Client: The target is a BRCT domain-containing protein from Pentapetalae.

Target sequence: MMNTKPFQGTNVFMSRNLVPPEIFDMLHDALKQNGAQVFLCCDPSRNGPHDYHVISSSDHEKFDDLRAKGCQLVGPQCVVYCAKERRPLPEQGYTCCLAMDGVKVLASGFEMDEKAEIEKLVTSMAGILQTKASPDVSFVVVKNVLAAKYKWALNTLKKPIVSISWLYQCRNEHRVVPQDSFRVLPFSGLTICVTGILADERKEMQEHIMQNGGNYSAELTKKCTHLIAEISFALIKEHLQLPF

Starting minibinder sequence: GRRWAAVIFYDRPREEFTIEIVSPRAPVVAATVAYGSRIERRLVTDDGVIIDLVAEVYRDGDDLVLDLTITLPDGRDRGRVRLGDDSATYERLN

Predicted starting complex, target first:
């Protein structure tokens, strides 16, 4: 017995003007093999709930026109990902270049040039990068656990706190990806020097620091965020899991 | 006896050190000392352990220095953190 193919019942409009030529054939094959009816044109009048238009960039001259007509837009990588995962195309009509429509992101602990790149990532997916902590934030992105708004996000907002890698993966897949593997760990972004510890205990402590997202330094350097002066090895493991 | 650790970190914009004294199964006690200051604190854990802390932060040339003395029921530990332009060191002074 064959299962229903993931794109069965969809009409997918795919124009060479809207899709890079180097991926066109691969994308066409992925759609057809997974049950989509493919039209090699751009037809903005086809804006039904089962009609999809493939577009690789929100910068394309046709993007605003298709969006204004109410067409469902998907990106090439969203199609490829759904095909690999055997999932239907997203039911919301704002995927690929609109993956974060209605999503508010707060970024903390980043330098000005890094924040500009984060804003570009978020806005390229139609999200909003907020500068103020507020309860309507959907995701908090921090450079490390020392970020100014980290404690507020952890204790008050109680929304996902993730690394920048989550944003890059959302862009690569043209969707809001599951955040579990991107959650900031207790020592994320910390560089910890430990002194006075015997060599065998030092190796175990190094592993514990790294398992919890931190960087271990054998010497105290200017890159170190924390110095732990040894009195108890077992205590250091427990503390390093919950530095705050 | 009970094992203890000092966790030391430095807030460069404020020129302040924070010293946390931690042990298994006991809450953290902490003190903050700024550049140009000397503190003497008696910290008491929730289970009644007395920890005497003396900390001083000063400049030695271009270096920022923290001198730290921690007195526990079973011993005293002394250390020095030195922050230079391109270096950071810790020296046990016992």

Consultant: All structures and outcomes here come from computation, not from experiment.

Client: What does Y10I+S87T do to the binder in the first round?

Consultant: It is predicted to bind better and becomes the parent sequence. On the binder's first strand, Tyr10 only grazes target Thr225, whereas Ile10 forms a backbone hydrogen bond with it. Isoleucine favors strands, which may help extend the pairing between the chains. Loop position 87 loses a faint contact with target Lys222, and the pose shifts. Neither substitution can be credited alone.

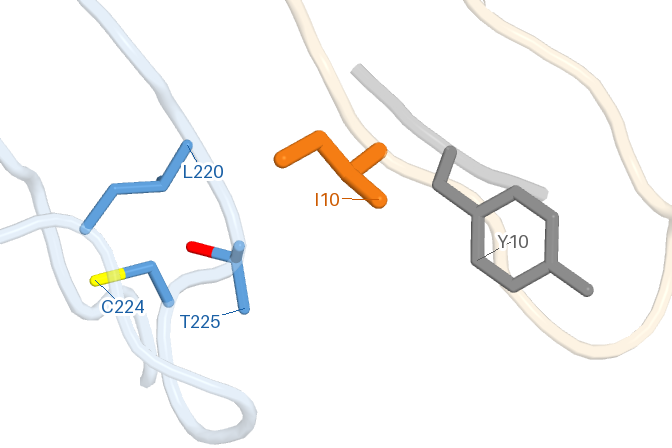
Y10I beside target Leu220, Cys224 and Thr225, with the old side chain gray, the new one orange and target residues blue. These views use one predicted model apiece and draw its polar contacts as dashes; the discussion ignores those that don't recur across predictions.

Client: What about adding D77F+G79M on strand 7?

Consultant: The pair comes out ahead in the prediction and is carried forward. Asp77 lies against target Ile231, while Phe77 reaches Phe233 too. Met79 brushes target Ala229 and Ile231, where glycine had no lasting contact. The pose shifts, and nonpolar side chains plausibly suit this greasy patch better.

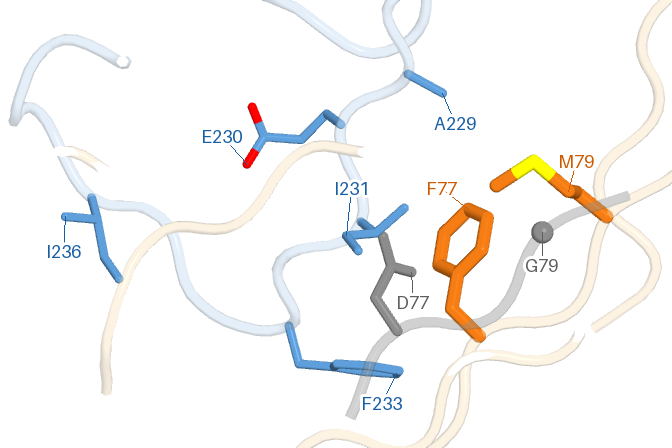
D77F+G79M with target Ala229, Ile231 and Phe233.

Client: And R3D+P24R, both in loops?

Consultant: Predicted binding is weaker, so the parent sequence stays. Arg3 forms salt bridges with target Glu201 and Glu230 and hydrogen bonds to the Glu238 backbone. Asp3 merely skims target Ile236, and its charge is probably unwelcome nearby. Arg24 also loses proline's contacts with target Glu238 and His239, so either substitution could contribute.

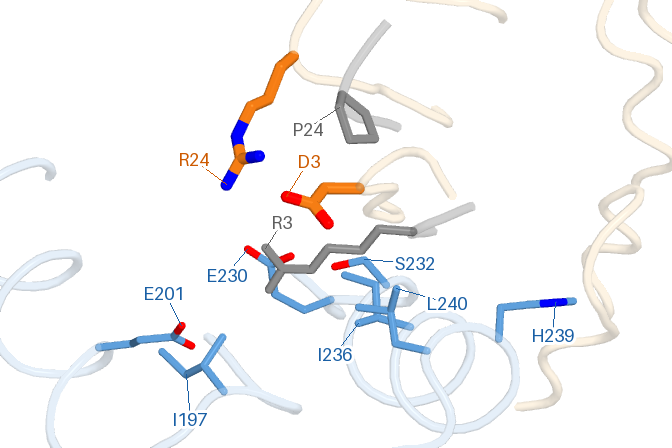
R3D+P24R with target Glu201, Glu230, Ile236 and His239.

Client: How does R2M+I21L fare?

Consultant: Predicted binding is about the same, and neither is kept. Loop position 2 stays at the fringe of target Ser232 and Ile236. On strand 2, Leu21 touches target Ile231 more lightly than isoleucine does, at no evident cost.

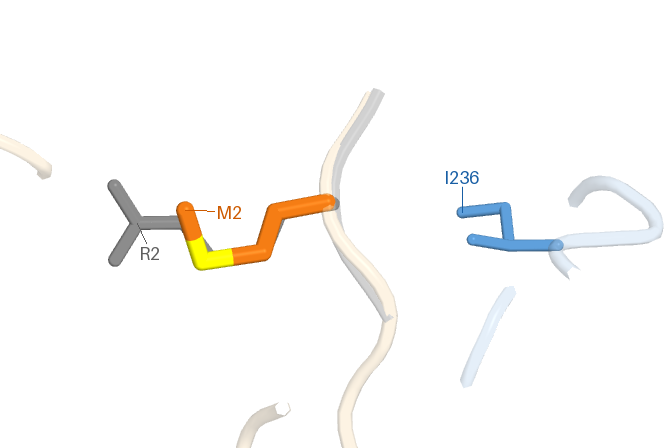
R2M with target Ile236.

Client: What happens with A26G+G75P?

Consultant: It comes out level in the prediction and is set aside. Loop position 26 trades a faint contact with target Gln241 for one with His239. Position 75, on strand 7, goes from grazing target Phe233 to grazing Ile231 and Ser232. Both seem peripheral.

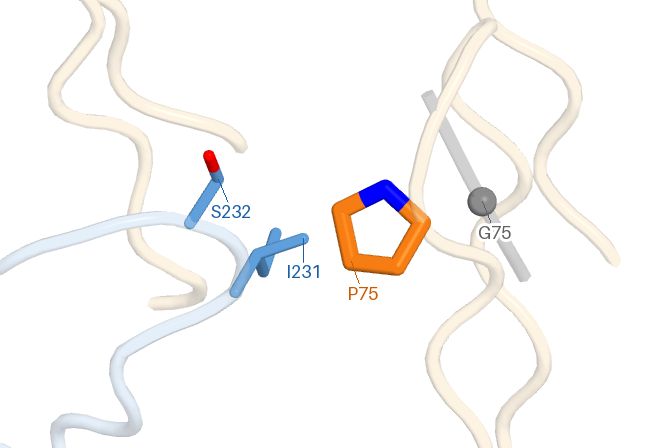
G75P with target Ile231 and Ser232, the old binder laid onto the new pose.

Client: And F9Q, on the first strand?

Consultant: It is predicted to bind about as well, and Phe9 stays. Glutamine rests against target Leu146 and His226 just as phenylalanine does, which suggests an aromatic ring is dispensable here.

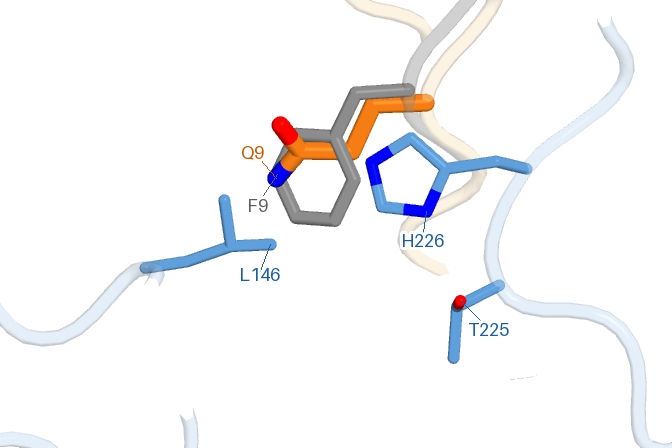
F9Q with target Leu146, Thr225 and His226.

Client: What does R3T do?

Consultant: This variant is predicted to bind worse. Thr3 settles against target Phe233 and Ala234 in a shifted pose, without the salt bridges to Glu201 and Glu230. This round isolates Arg3 and suggests that its length and positive charge matter.

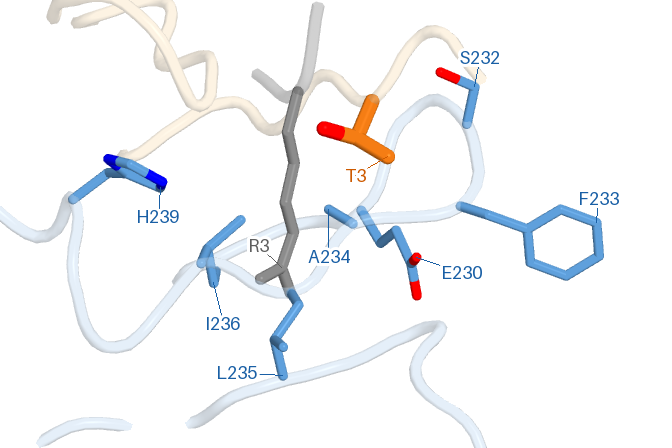
R3T with target Glu230, Phe233 and Ala234.

Client: How about D74E+F77Y?

Consultant: Predicted binding hardly changes, so the parent sequence stands. Loop residue Glu74 loses aspartate's contact with target Phe233. Tyr77 still covers target Ile231 but meets Ser232 instead of Phe233. Either aromatic ring appears acceptable, at least in this pairing.

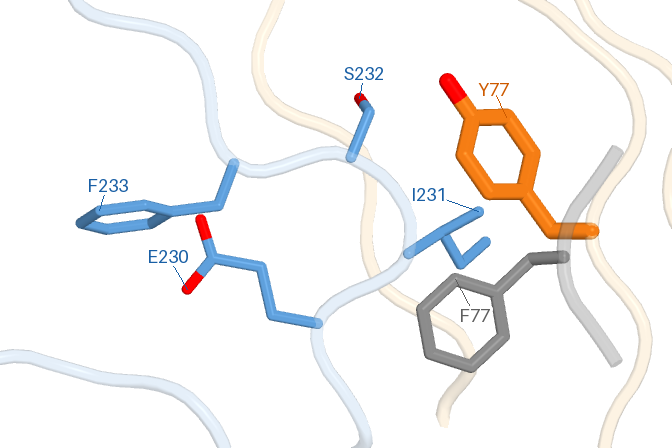
F77Y with target Ile231, Ser232 and Phe233.

Client: And P24D?

Consultant: The prediction is essentially a tie, and proline is retained. Pro24 leans on target Glu238 and His239, while Asp24 only brushes His239. That loop packing seems to contribute little.

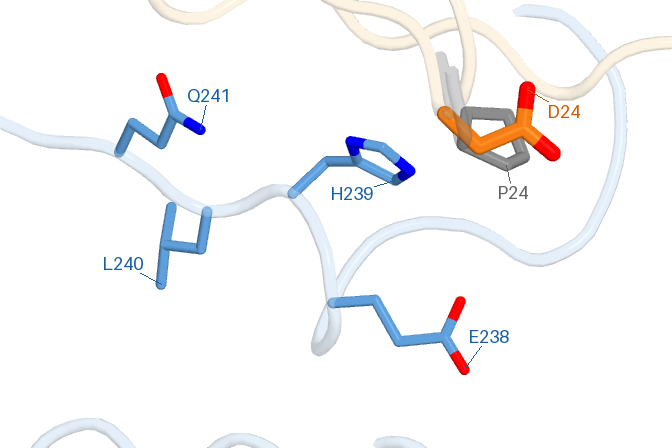
P24D with target Glu238 and His239.

Client: What comes of D86V, in another loop?

Consultant: Predicted binding is stronger, and Val86 joins the parent sequence. Surprisingly, it gives up a salt bridge to target Lys222 and hardly touches that residue. Meanwhile binder Arg12 gains hydrogen bonds to the backbone of target Lys222 and Cys224, and binder Ile10 packs against target Thr225. The benefit may therefore be indirect.

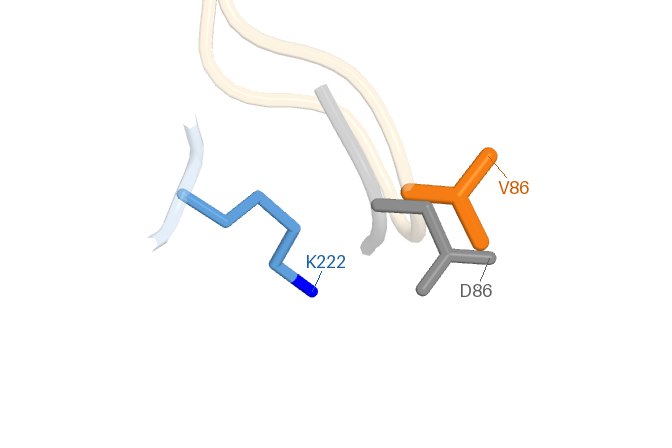
D86V with target Lys222.

Client: What about I8W, on the first strand?

Consultant: It is predicted to bind far worse. Ile8 pairs its backbone with target Leu227 and nestles against that residue. With tryptophan, no reliable bound arrangement emerges, so there are no new contacts to interpret. The large ring probably cannot fit.

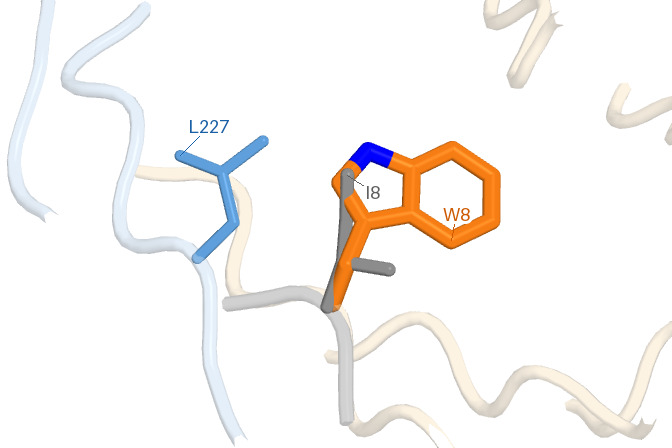
I8W with target Leu227.

Client: And A5S+V81A?

Consultant: That pair comes out behind in the prediction. On the first strand, Ala5 sits against target Leu240, whereas Ser5 hydrogen bonds to target Glu230. Position 81, on strand 7, stays in marginal contact with target Leu220 and Leu227. The pose shifts, and lost nonpolar packing at either site could be responsible.

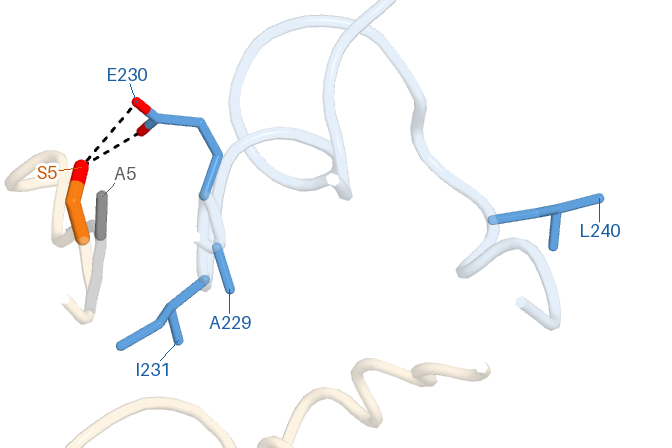
A5S with target Glu230 and Leu240.

Client: How does F9A+P24E do?

Consultant: Predicted binding is weaker. Ala9 keeps target His226 but no longer reaches Leu146, and Glu24 loses proline's contact with target Glu238. Since an acid at position 24 is tolerated in an earlier round, the shortened side chain at 9 is the likelier cause.

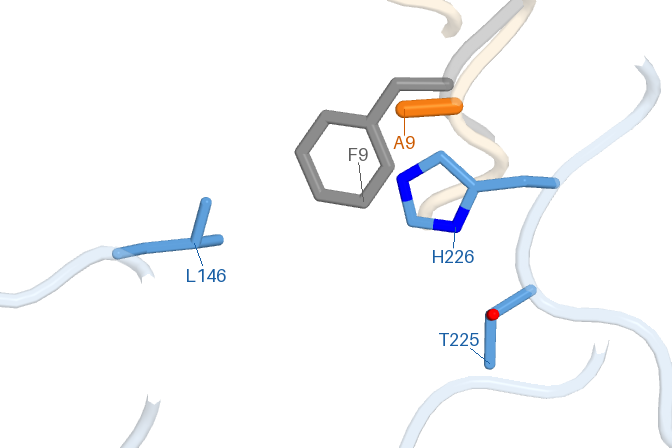
F9A with target Leu146, Thr225 and His226.

Client: What about P24D+I70V?

Consultant: Together they are predicted to bind worse. Asp24 replaces packing against target Glu238 with a nearby like charge, while the smaller Val70, on strand 6, still contacts target Ile231. Repulsion is possible, but P24D alone is neutral in the earlier parent sequence, so trimming Ile70 may matter too.

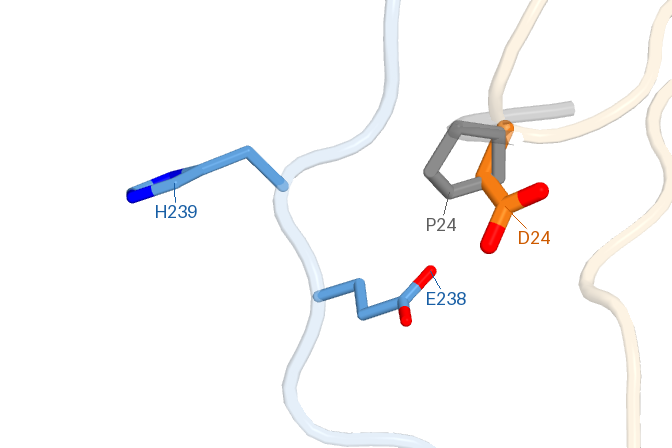
P24D with target Glu238 and His239.

Client: And Y90F, on strand 8?

Consultant: It falls behind in the prediction. Phe90 preserves the packing against target Thr195, Leu220 and Leu227 but loses the hydrogen bond to Thr195. That points to a useful role for the tyrosine hydroxyl.

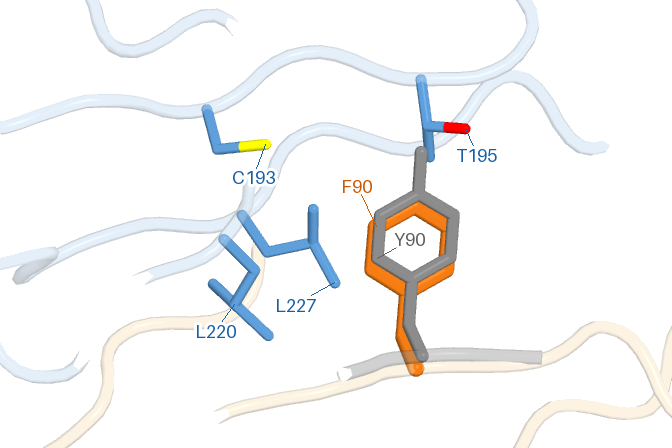
Y90F with target Thr195, Leu220 and Leu227.

Client: What does A6F do on the first strand?

Consultant: Predicted binding is far weaker. The backbone hydrogen bond to target Ala229 survives, but alanine's contact with target Ile231 disappears. The pose shifts and binder Arg3 loses contacts, as though the ring were too bulky for this spot.

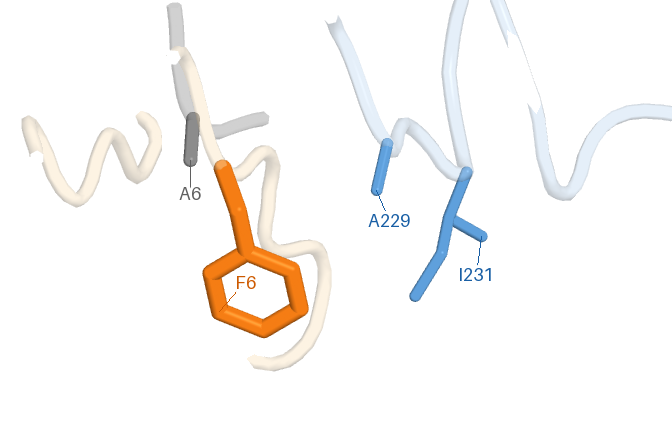
A6F with target Ala229 and Ile231.

Client: How about F9G?

Consultant: It is predicted to bind worse. Gly9 loses target Leu146 and only grazes Thr225 and His226. Glycine offers no side chain for packing and may also loosen the strand.

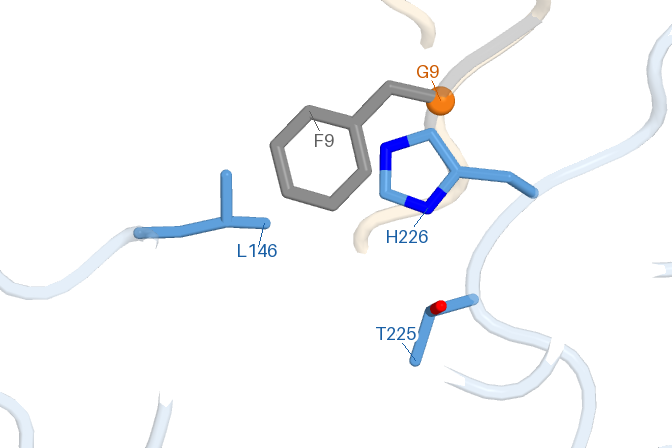
F9G with target Leu146, Thr225 and His226.

Client: And F9A+D74E?

Consultant: This pair comes out behind in the prediction. Ala9 again holds target His226 without Leu146, although Glu74 contacts target Phe233 more fully than aspartate does. Across the position 9 variants, reach seems to matter: phenylalanine and glutamine span to target Leu146, while alanine and glycine fall short.

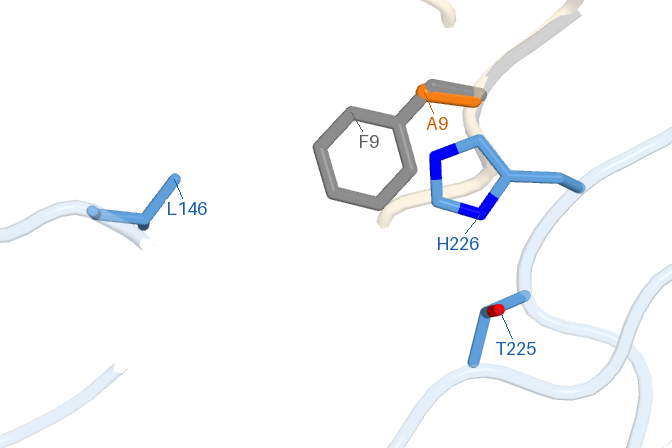
F9A with target Leu146, Thr225 and His226.

Client: Which design ranks highest overall?

Consultant: The one carrying Y10I+D77F+G79M+D86V+S87T. It is predicted to bind far better than the start, with a confidently modelled interface.

Its sequence is: GRRWAAVIFIDRPREEFTIEIVSPRAPVVAATVAYGSRIERRLVTDDGVIIDLVAEVYRDGDDLVLDLTITLPDGRFRMRVRLGDVTATYERLN

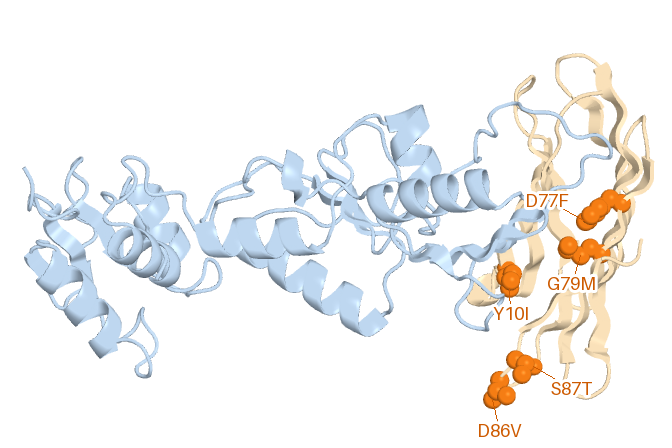
The whole final complex, with the target pale blue, the binder pale orange and side chains that differ from the start as orange spheres.

Client: What does this target want from a binder?

Consultant: The predictions favor a strand whose backbone pairs through binder positions 6, 8 and 10 with target Ala229, Leu227 and Thr225. They prefer a small residue at 6, isoleucine at 8 and probably 10, and a side chain at 9 long enough to reach target Leu146.

Around that strand, they favor Arg3 facing target Glu201 and Glu230, and Tyr90 hydrogen bonding to target Thr195. Nonpolar residues at binder positions 70, 72, 77 and 79 cover the patch formed by target Ala229, Ile231 and Phe233, and valine is preferred to aspartate at binder position 86.

Above all, the predictions argue against large rings at binder positions 6 and 8. They also disfavor a short neutral or acidic residue at 3, a tiny one at 9, and removing the hydroxyl at 90.